The surface this antibody covers is a patchwork: strands bearing arginines and threonines, a polar loop, and an acidic stretch that runs into a helix. It belongs to a PRC-barrel domain-containing protein from Halobacteriales, and the binder is an Fv, a pair of heavy and light variable domains. Every structure and outcome here is computed rather than measured.

The target sequence: MVAQFTDRHLGKRVVDHNGVEVGTVDDVRNGDLYVKVGPDADSETLSELHWDGTVNKEVHRLPDQYVSDITDTTVRITI

The starting design: VH: QVQLQQSGDDLVKPGASVKLSCKASGYTFTKYAIDWIKQRPGQGLEWIGRIDPFDGYTYYNEIFKGKATLTVDISSSTAYIQLSSLSSEDSAVYFCARLGYGIPGLAYWGQGTSVTVSS VL: DIQMTQSPASLSASVGETVTITCRTSGDIGILLAWYQQKQGKSPQLLVYNANKLVDGVPSRFSGSGSVTQYTLKISSLQPEDFGNYYCQHFRSNPSTFGGGTKVEIK

Here is the predicted structure of the unmutated complex.
């Protein structure tokens, strides 16, 4: 069963497993979270998400398999 | 500059609880997680857990669940570890630590707090 | 959980020698490995992050290498201030476990 996210998550911080902010939820399209990468994102996290391969793309789909938890403020990812 | 100042050493009795503090300064407290590490005398380092001060979210090493409780007080920029049901195995130095800027590695460490559990 | 196996547990060496410490992991951690030095009665100090990146101010006689599941810390031309304990730690997943440590002693 694929997770279906709603726009109530817009603006939440996205945080990796080390507690480092990767970005913020910028959009929700067809139940998927889209993340605008922040300035503090770890380069290895971006590489693992495959978000480091294009200079023209500020917003990336976050595959739901990486989401470990969502709180009132934060989307947490396993990587 | 970044500093993590830990509370003074404690001598406690078995079965009691203790709460240790780690006061952060020199950075925006809510932007970086705080890790807690245990070191028994003459032994290696054990990772206890990590707390995100932004919302209090915690990650625990399973072996410390039920033993350790991590909390924060944002208004005082202070992280806490509470240790419950103390026994001799809990006698150790406890460190708080934080990642470096853009570095997946613990660059900033408190000075450590020694807890001694005695009868 | 990813287990960290560090070897040797201890070693003795003379000033000027080169020593190598190994950290093996039970799962793939990529390059997400750090090395620490801890002197008696002090807090650990970060030496290396991302397997091979030296923290600013760490002497160049320290070098890290490795990837996936096997990593080394090399100390070339050992100095008196290098004796102490060394630990590896991974940052691939939680818990961020440490290796068991290596004590480096003067011969």

Numbering runs sequentially along each chain, not by an antibody scheme. Binder residues are marked heavy or light, and all others belong to the target. At the outset, the second heavy-chain binding loop, CDR-H2, lies against the strands, while CDR-L3 meets the loop at target His17. Each trial builds on the best design so far, the current lead.

Problem: If I introduce heavy K31N/D52E, does binding go down?

Solution: Yes, predicted binding drops sharply. Heavy Lys31 in CDR-H1 forms a salt bridge with target Asp40, and heavy Asp52 in CDR-H2 pairs with Arg13 and Arg76. The swaps remove one charge and push another farther out. The variant cannot be placed reliably, so either could be responsible.

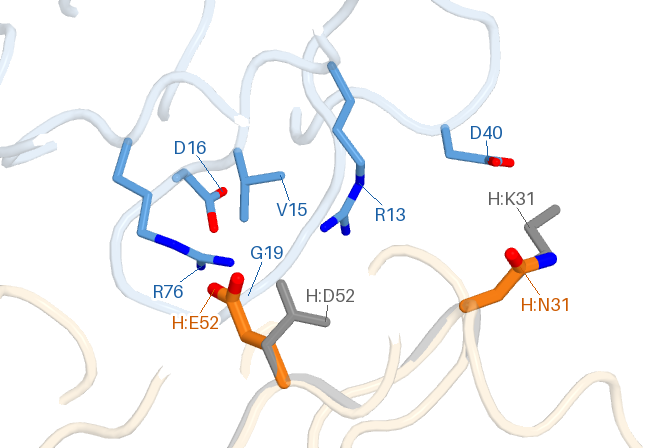
Heavy K31N/D52E laid onto the earlier pose, with old side chains gray, new ones orange, and target residues including Arg13, Asp40 and Arg76 blue. Here and below, any dashes link polar atoms that lie close in one sampled model; a bond that most other predictions lack is treated as absent in the text.

Problem: Would trading the current lead for the heavy D55E/Y57F variant improve our hit?

Solution: No, it is a large predicted setback. In CDR-H2, heavy Asp55 pairs with target Arg76 and hydrogen-bonds to Thr71, Thr73 and Thr74, while heavy Tyr57 hydrogen-bonds to Asp69. A longer acid and a ring without its hydroxyl may upset this network, though no trustworthy pose emerges to show how.

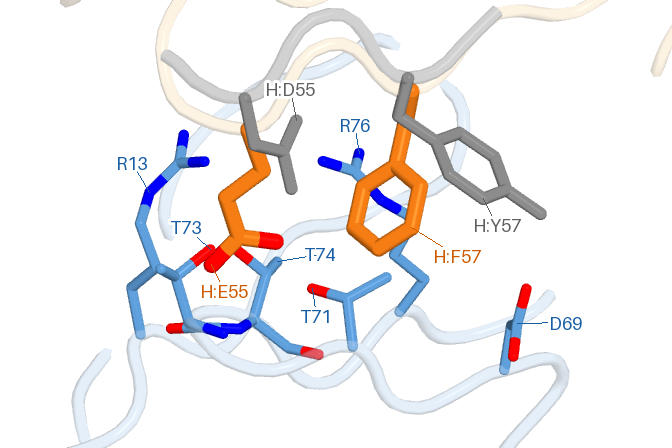
Heavy D55E/Y57F laid onto the earlier pose, near target Asp69, Thr74 and Arg76.

Problem: Can you tell me whether heavy P104R damages the interface?

Solution: It should not, and is predicted to benefit binding. Heavy Pro104 in CDR-H3 only grazes target Asp42. Arginine rests against that residue, forms a salt bridge with it and hydrogen-bonds to Thr45, so a long, positive side chain seems to suit this acidic stretch. Nearby, heavy Leu99 meets Asn18 as light Phe91 lets go of it. The swap joins the current lead.

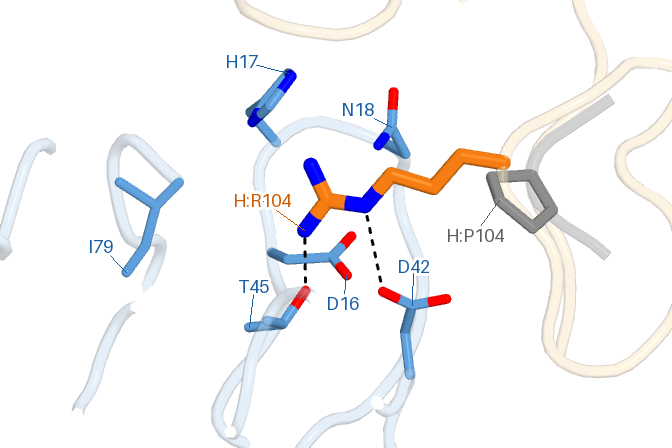
Heavy P104R with target Asn18, Asp42 and Thr45.

Problem: Can I order heavy R50S/Y59N without worrying about losing binding?

Solution: No, binding is expected to fall steeply. In CDR-H2, heavy Arg50 hydrogen-bonds to the backbone of target His17 and leans on Asn18, while heavy Tyr59 hydrogen-bonds to Arg76. The replacements may be too short to span those gaps, but the variant's pose is uncertain and neither swap is tested alone.

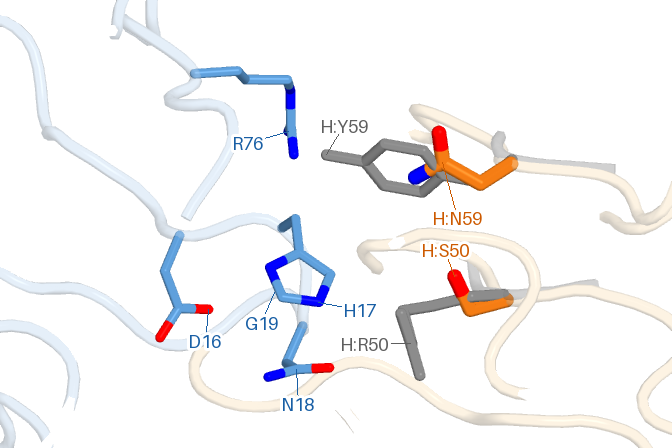
Heavy R50S/Y59N with target His17, Asn18 and Arg76.

Problem: Does heavy T30R together with light R92Q affect how the binder binds?

Solution: It seems to: computed binding weakens greatly. Heavy Thr30 in CDR-H1 brushes target Arg13, and arginine there finds no lasting partner. In CDR-L3, glutamine keeps light Arg92's backbone hydrogen bond to His17 but loses its salt bridge to Glu48. Either that loss or a new positive charge near Arg13 could explain the drop.

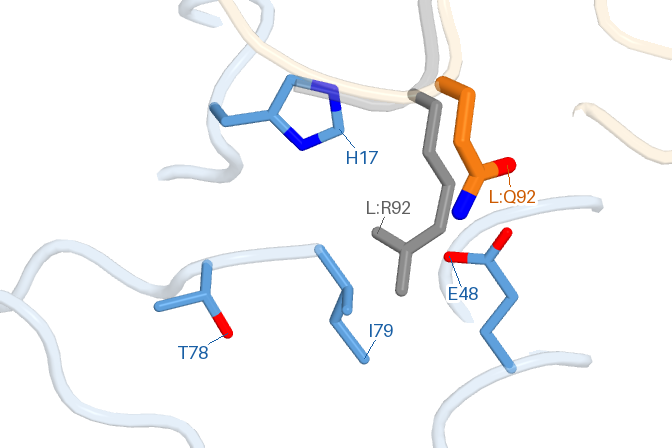
Light R92Q with target His17 and Glu48.

Problem: So if I introduce light N94L, does binding go down?

Solution: Yes, the prediction is far worse. Light Asn94 in CDR-L3 hydrogen-bonds to the backbone of target His17, which a leucine side chain cannot do. The variant has no dependable pose, but this lone swap suggests that the polar contact matters.

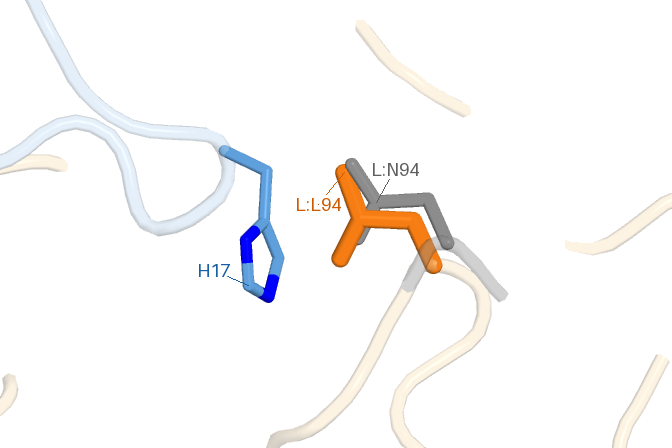
Light N94L beside target His17.

Problem: Would moving to the light L32K/F91R variant improve our hit?

Solution: Yes, it is a predicted improvement. Light Leu32 in CDR-L1 sits against target Glu44, whereas lysine forms a salt bridge with Glu48. In CDR-L3, arginine keeps light Phe91's backbone hydrogen bond to His17 and adds a hydrogen bond to Asn18. Elsewhere, heavy Tyr101 settles against Asp40 and light Ser93 loses its backbone bond to His17.

Positive side chains plausibly suit this polar, acidic surface better than greasy ones, though the credit cannot be divided. Both swaps carry forward.

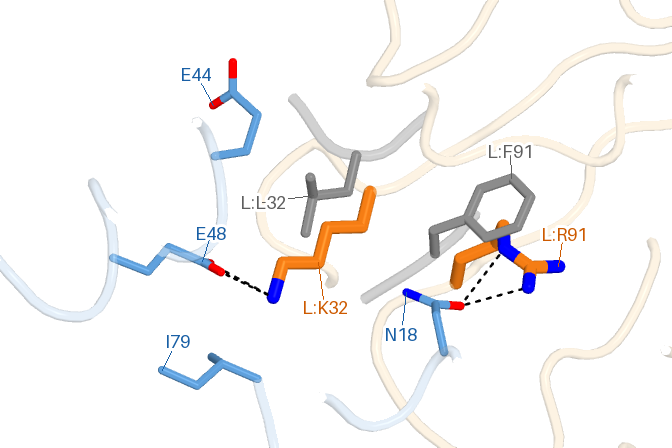
Light L32K/F91R with target Asn18, Glu44 and Glu48.

Problem: Could you tell me whether light R92K damages the interface?

Solution: Predicted binding holds. In the current lead, light Arg92 bonds to target His17 through its backbone and no longer pairs with Glu48. Lysine only skims His17 and Thr78, and heavy Tyr101 slips off Asp40. Keeping the positive charge may be enough here, but with no gain, the arginine stays.

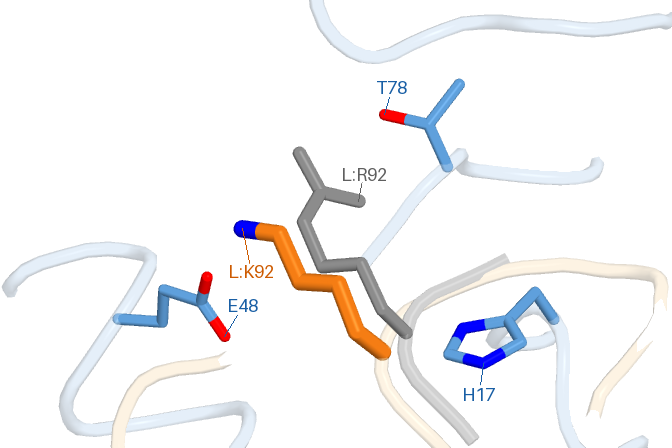
Light R92K with target His17, Glu48 and Thr78.

Problem: Can I order heavy Y101R without risking binding?

Solution: Yes, binding is expected to hold steady. Heavy Tyr101 in CDR-H3 lies against target Asp40, and arginine replaces that contact with a salt bridge. The attraction may do little more than repay the lost packing and the cost of pulling charges out of water. The current lead is unchanged.

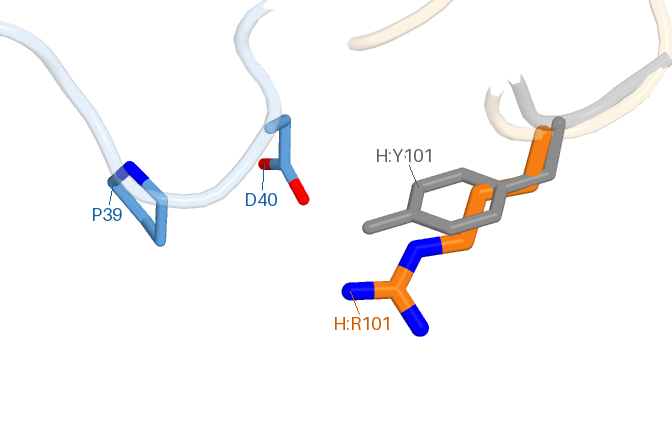
Heavy Y101R with target Pro39 and Asp40.

Problem: Does light S93N affect how the binder holds the target?

Solution: It doesn't appear to in the prediction. Light Ser93 in CDR-L3 now makes only glancing contact with target His17, and asparagine does the same. The swap is not kept.

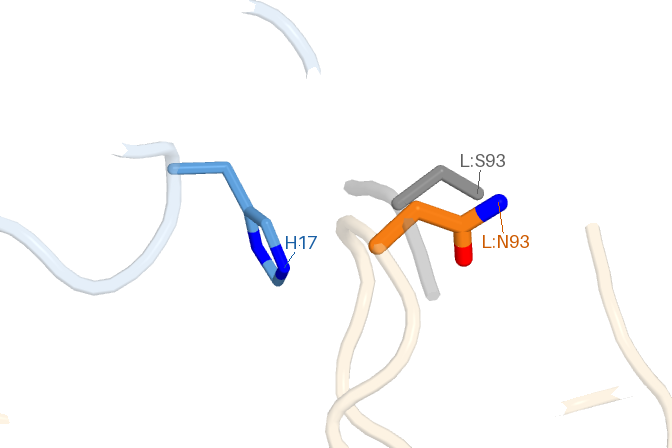
Light S93N beside target His17.

Problem: If I introduce light L33V/R92K, does binding go down?

Solution: No, modelled binding stays level. Neither leucine nor valine at light position 33, in CDR-L1, keeps in touch with the target. Light Lys92 this time retains the backbone bond to His17, which needs no particular side chain, and light Ile31 comes to rest on Glu44. Neither swap carries forward.

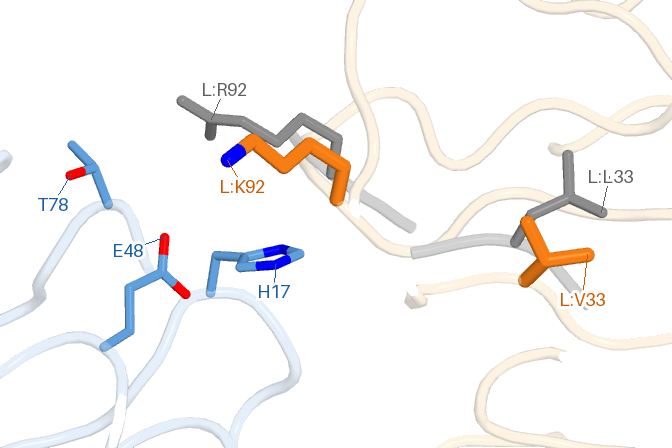
Light L33V/R92K with target His17, Glu48 and Thr78.

Problem: Would replacing the current lead with the heavy D52W variant improve our hit?

Solution: No, the computed setback is large. Tryptophan lies against target Val15, Gly19 and Arg76, but gives up heavy Asp52's salt bridges to Arg13 and Arg76. The binder shifts, with heavy Phe54 and heavy Asp55 losing Thr73, and heavy Tyr101 losing Asp40. Bulk looks like a poor substitute for a small acid beside these arginines.

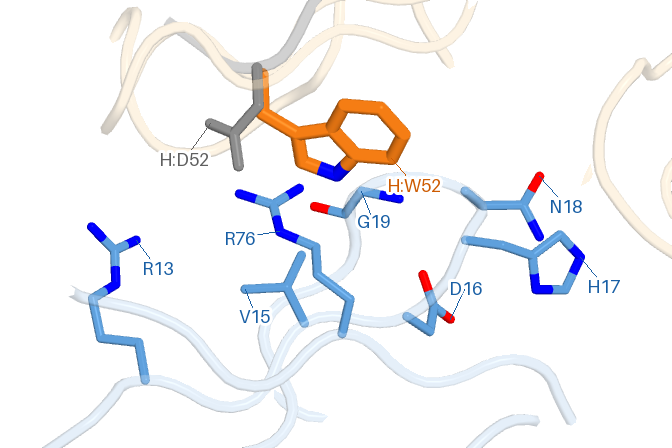
Heavy D52W with target Arg13, Val15, Gly19 and Arg76.

Problem: Can you tell me whether heavy K31H harms the interface?

Solution: Yes, predicted binding suffers. Heavy Lys31's salt bridge with target Asp40 disappears, and histidine, shorter and mostly uncharged, merely brushes Gly19. Heavy Tyr101 also leaves Asp40. New contacts elsewhere, including a salt bridge from heavy Arg104 to Asp16, apparently fail to compensate, and the lysine stays.

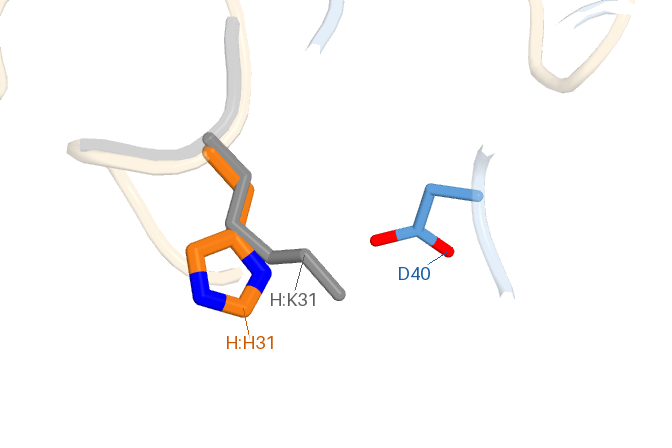
Heavy K31H beside target Asp40.

Problem: Can I order heavy G102H/R104K without worrying about losing binding?

Solution: Yes, binding is predicted to improve. In CDR-H3, heavy Gly102 hardly reaches target Asp42, while histidine hydrogen-bonds to it and nestles against Asp40, which heavy Tyr101 releases. Lysine keeps heavy Arg104's salt bridge with Asp42 and hydrogen bond to Thr45, gives up the contacts the arginine now has with Glu44 and Glu48, and pairs with Asp16.

The loop seems to fit this cluster of aspartates more closely, although either swap could drive the gain. Both enter the current lead.

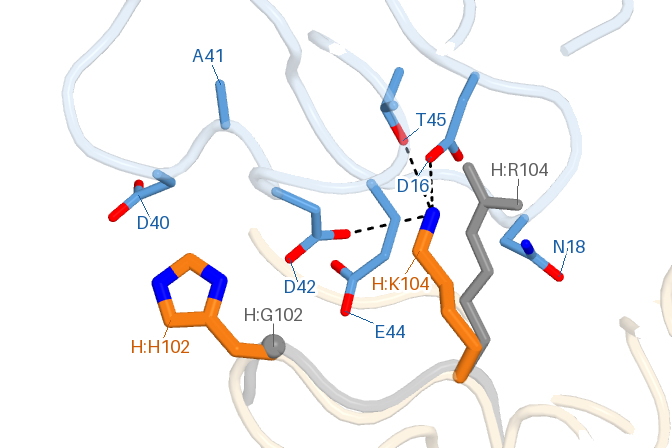
Heavy G102H/R104K with target Asp16, Asp40, Asp42 and Thr45.

Problem: Does heavy D52E/F54E change how the binder binds?

Solution: It seems to: modelled binding is much weaker. Heavy Glu52 still pairs with target Arg76 and now touches Gly19, but the salt bridge to Arg13 is gone. Heavy Glu54 stays against Arg13 without forming one, and loses the phenylalanine's contact with Thr73. Extra negative charge near arginines apparently needs suitable geometry to be useful.

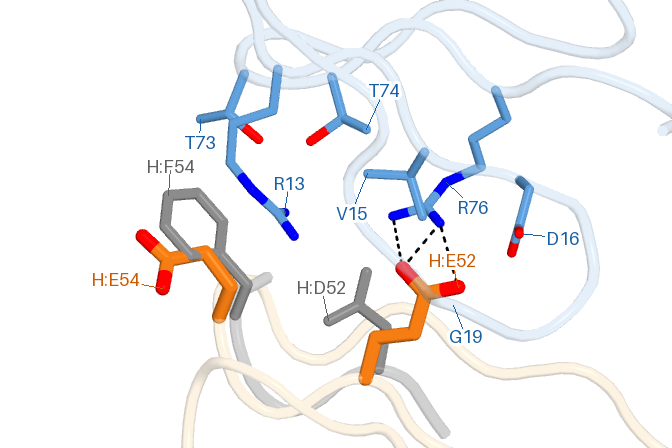
Heavy D52E/F54E with target Arg13, Gly19, Thr73 and Arg76.

Problem: So if I introduce heavy F54N/Y101D, does binding go down?

Solution: Yes, predicted binding drops. Asparagine keeps heavy Phe54's contact with target Arg13 but not with Thr73. Heavy Tyr101 by now only grazes Asp40, and aspartate there makes no stable contact, though heavy Lys31 gains packing against Asp40. Losing the ring at heavy position 54 could be the cause, as could bringing an acid near an acidic loop.

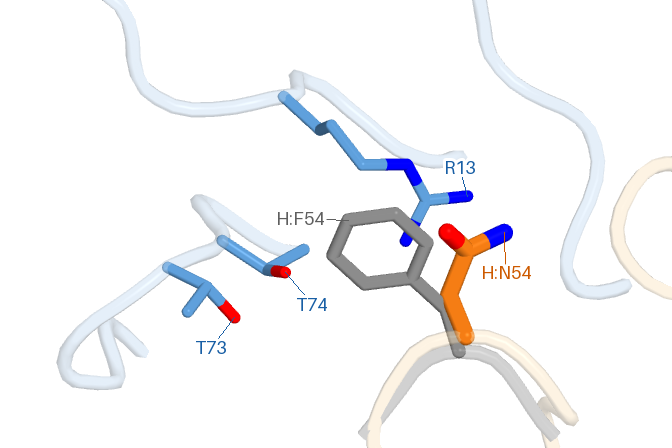
Heavy F54N with target Arg13, Thr73 and Thr74.

Problem: Would exchanging the current lead for the heavy D52E variant improve our hit?

Solution: No, it is a predicted setback. Glutamate again keeps the salt bridge to target Arg76, touches Gly19 and loses Arg13. The charge is unchanged, so the extra length is the likely culprit. The drop is smaller than with heavy D52E/F54E, which suggests that replacing the phenylalanine adds its own cost in that pair.

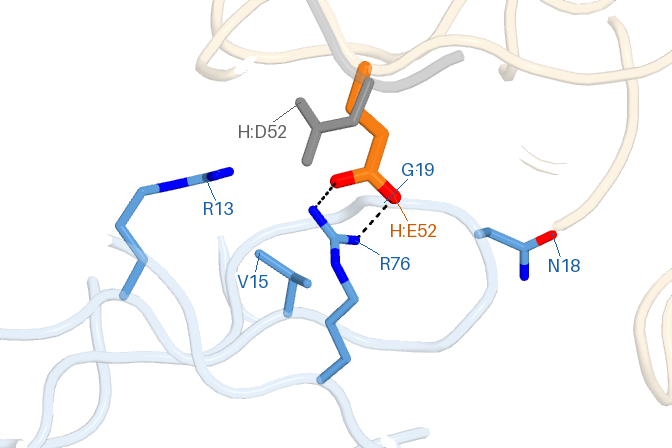
Heavy D52E with target Arg13, Gly19 and Arg76.

The best design overall carries heavy G102H/P104K and light L32K/F91R. It is predicted to bind far better than the starting design, and its interface is modelled with confidence.

Its sequence: VH: QVQLQQSGDDLVKPGASVKLSCKASGYTFTKYAIDWIKQRPGQGLEWIGRIDPFDGYTYYNEIFKGKATLTVDISSSTAYIQLSSLSSEDSAVYFCARLGYHIKGLAYWGQGTSVTVSS VL: DIQMTQSPASLSASVGETVTITCRTSGDIGIKLAWYQQKQGKSPQLLVYNANKLVDGVPSRFSGSGSVTQYTLKISSLQPEDFGNYYCQHRRSNPSTFGGGTKVEIK

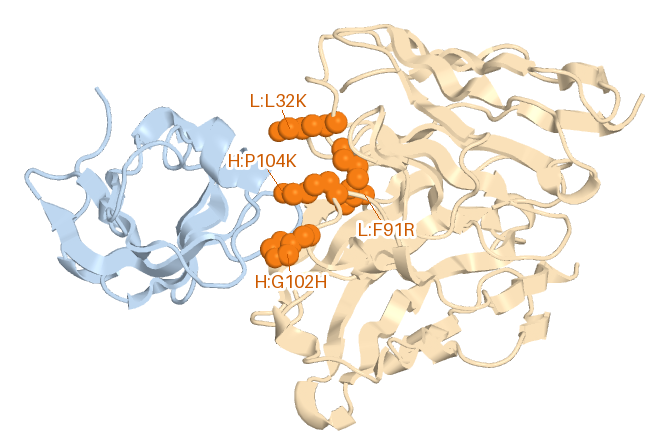
The whole final complex, with the target pale blue, the binder pale orange and side chains that differ from the start as orange spheres.

So what does this target want from a binder? On its acidic side, the predictions favor positive and hydrogen-bonding side chains: heavy Lys31 at target Asp40, heavy His102 at Asp40 and Asp42, heavy Lys104 at Asp16, Asp42 and Thr45, and light Lys32 at Glu48. Placement matters, since a new salt bridge from heavy position 101 brings no predicted gain.

Around target His17 and Asn18, they favor polar partners with enough reach, namely heavy Arg50, light Arg91 and light Asn94. Light position 92 accepts arginine or lysine, and light positions 33 and 93 tolerate the mild swaps tried.

On the strands, they favor CDR-H2 as it starts: a short acid at heavy position 52 to engage target Arg13 and Arg76, another at heavy position 55 among the threonines, and the rings of heavy Phe54 and heavy Tyr57 alongside. The case for heavy positions 50, 55 and 57 rests on paired swaps, so it is less certain. The clearest things to avoid are a longer or bulkier residue at heavy position 52, loss of the positive charge at heavy position 31, and a greasy side chain in place of light Asn94.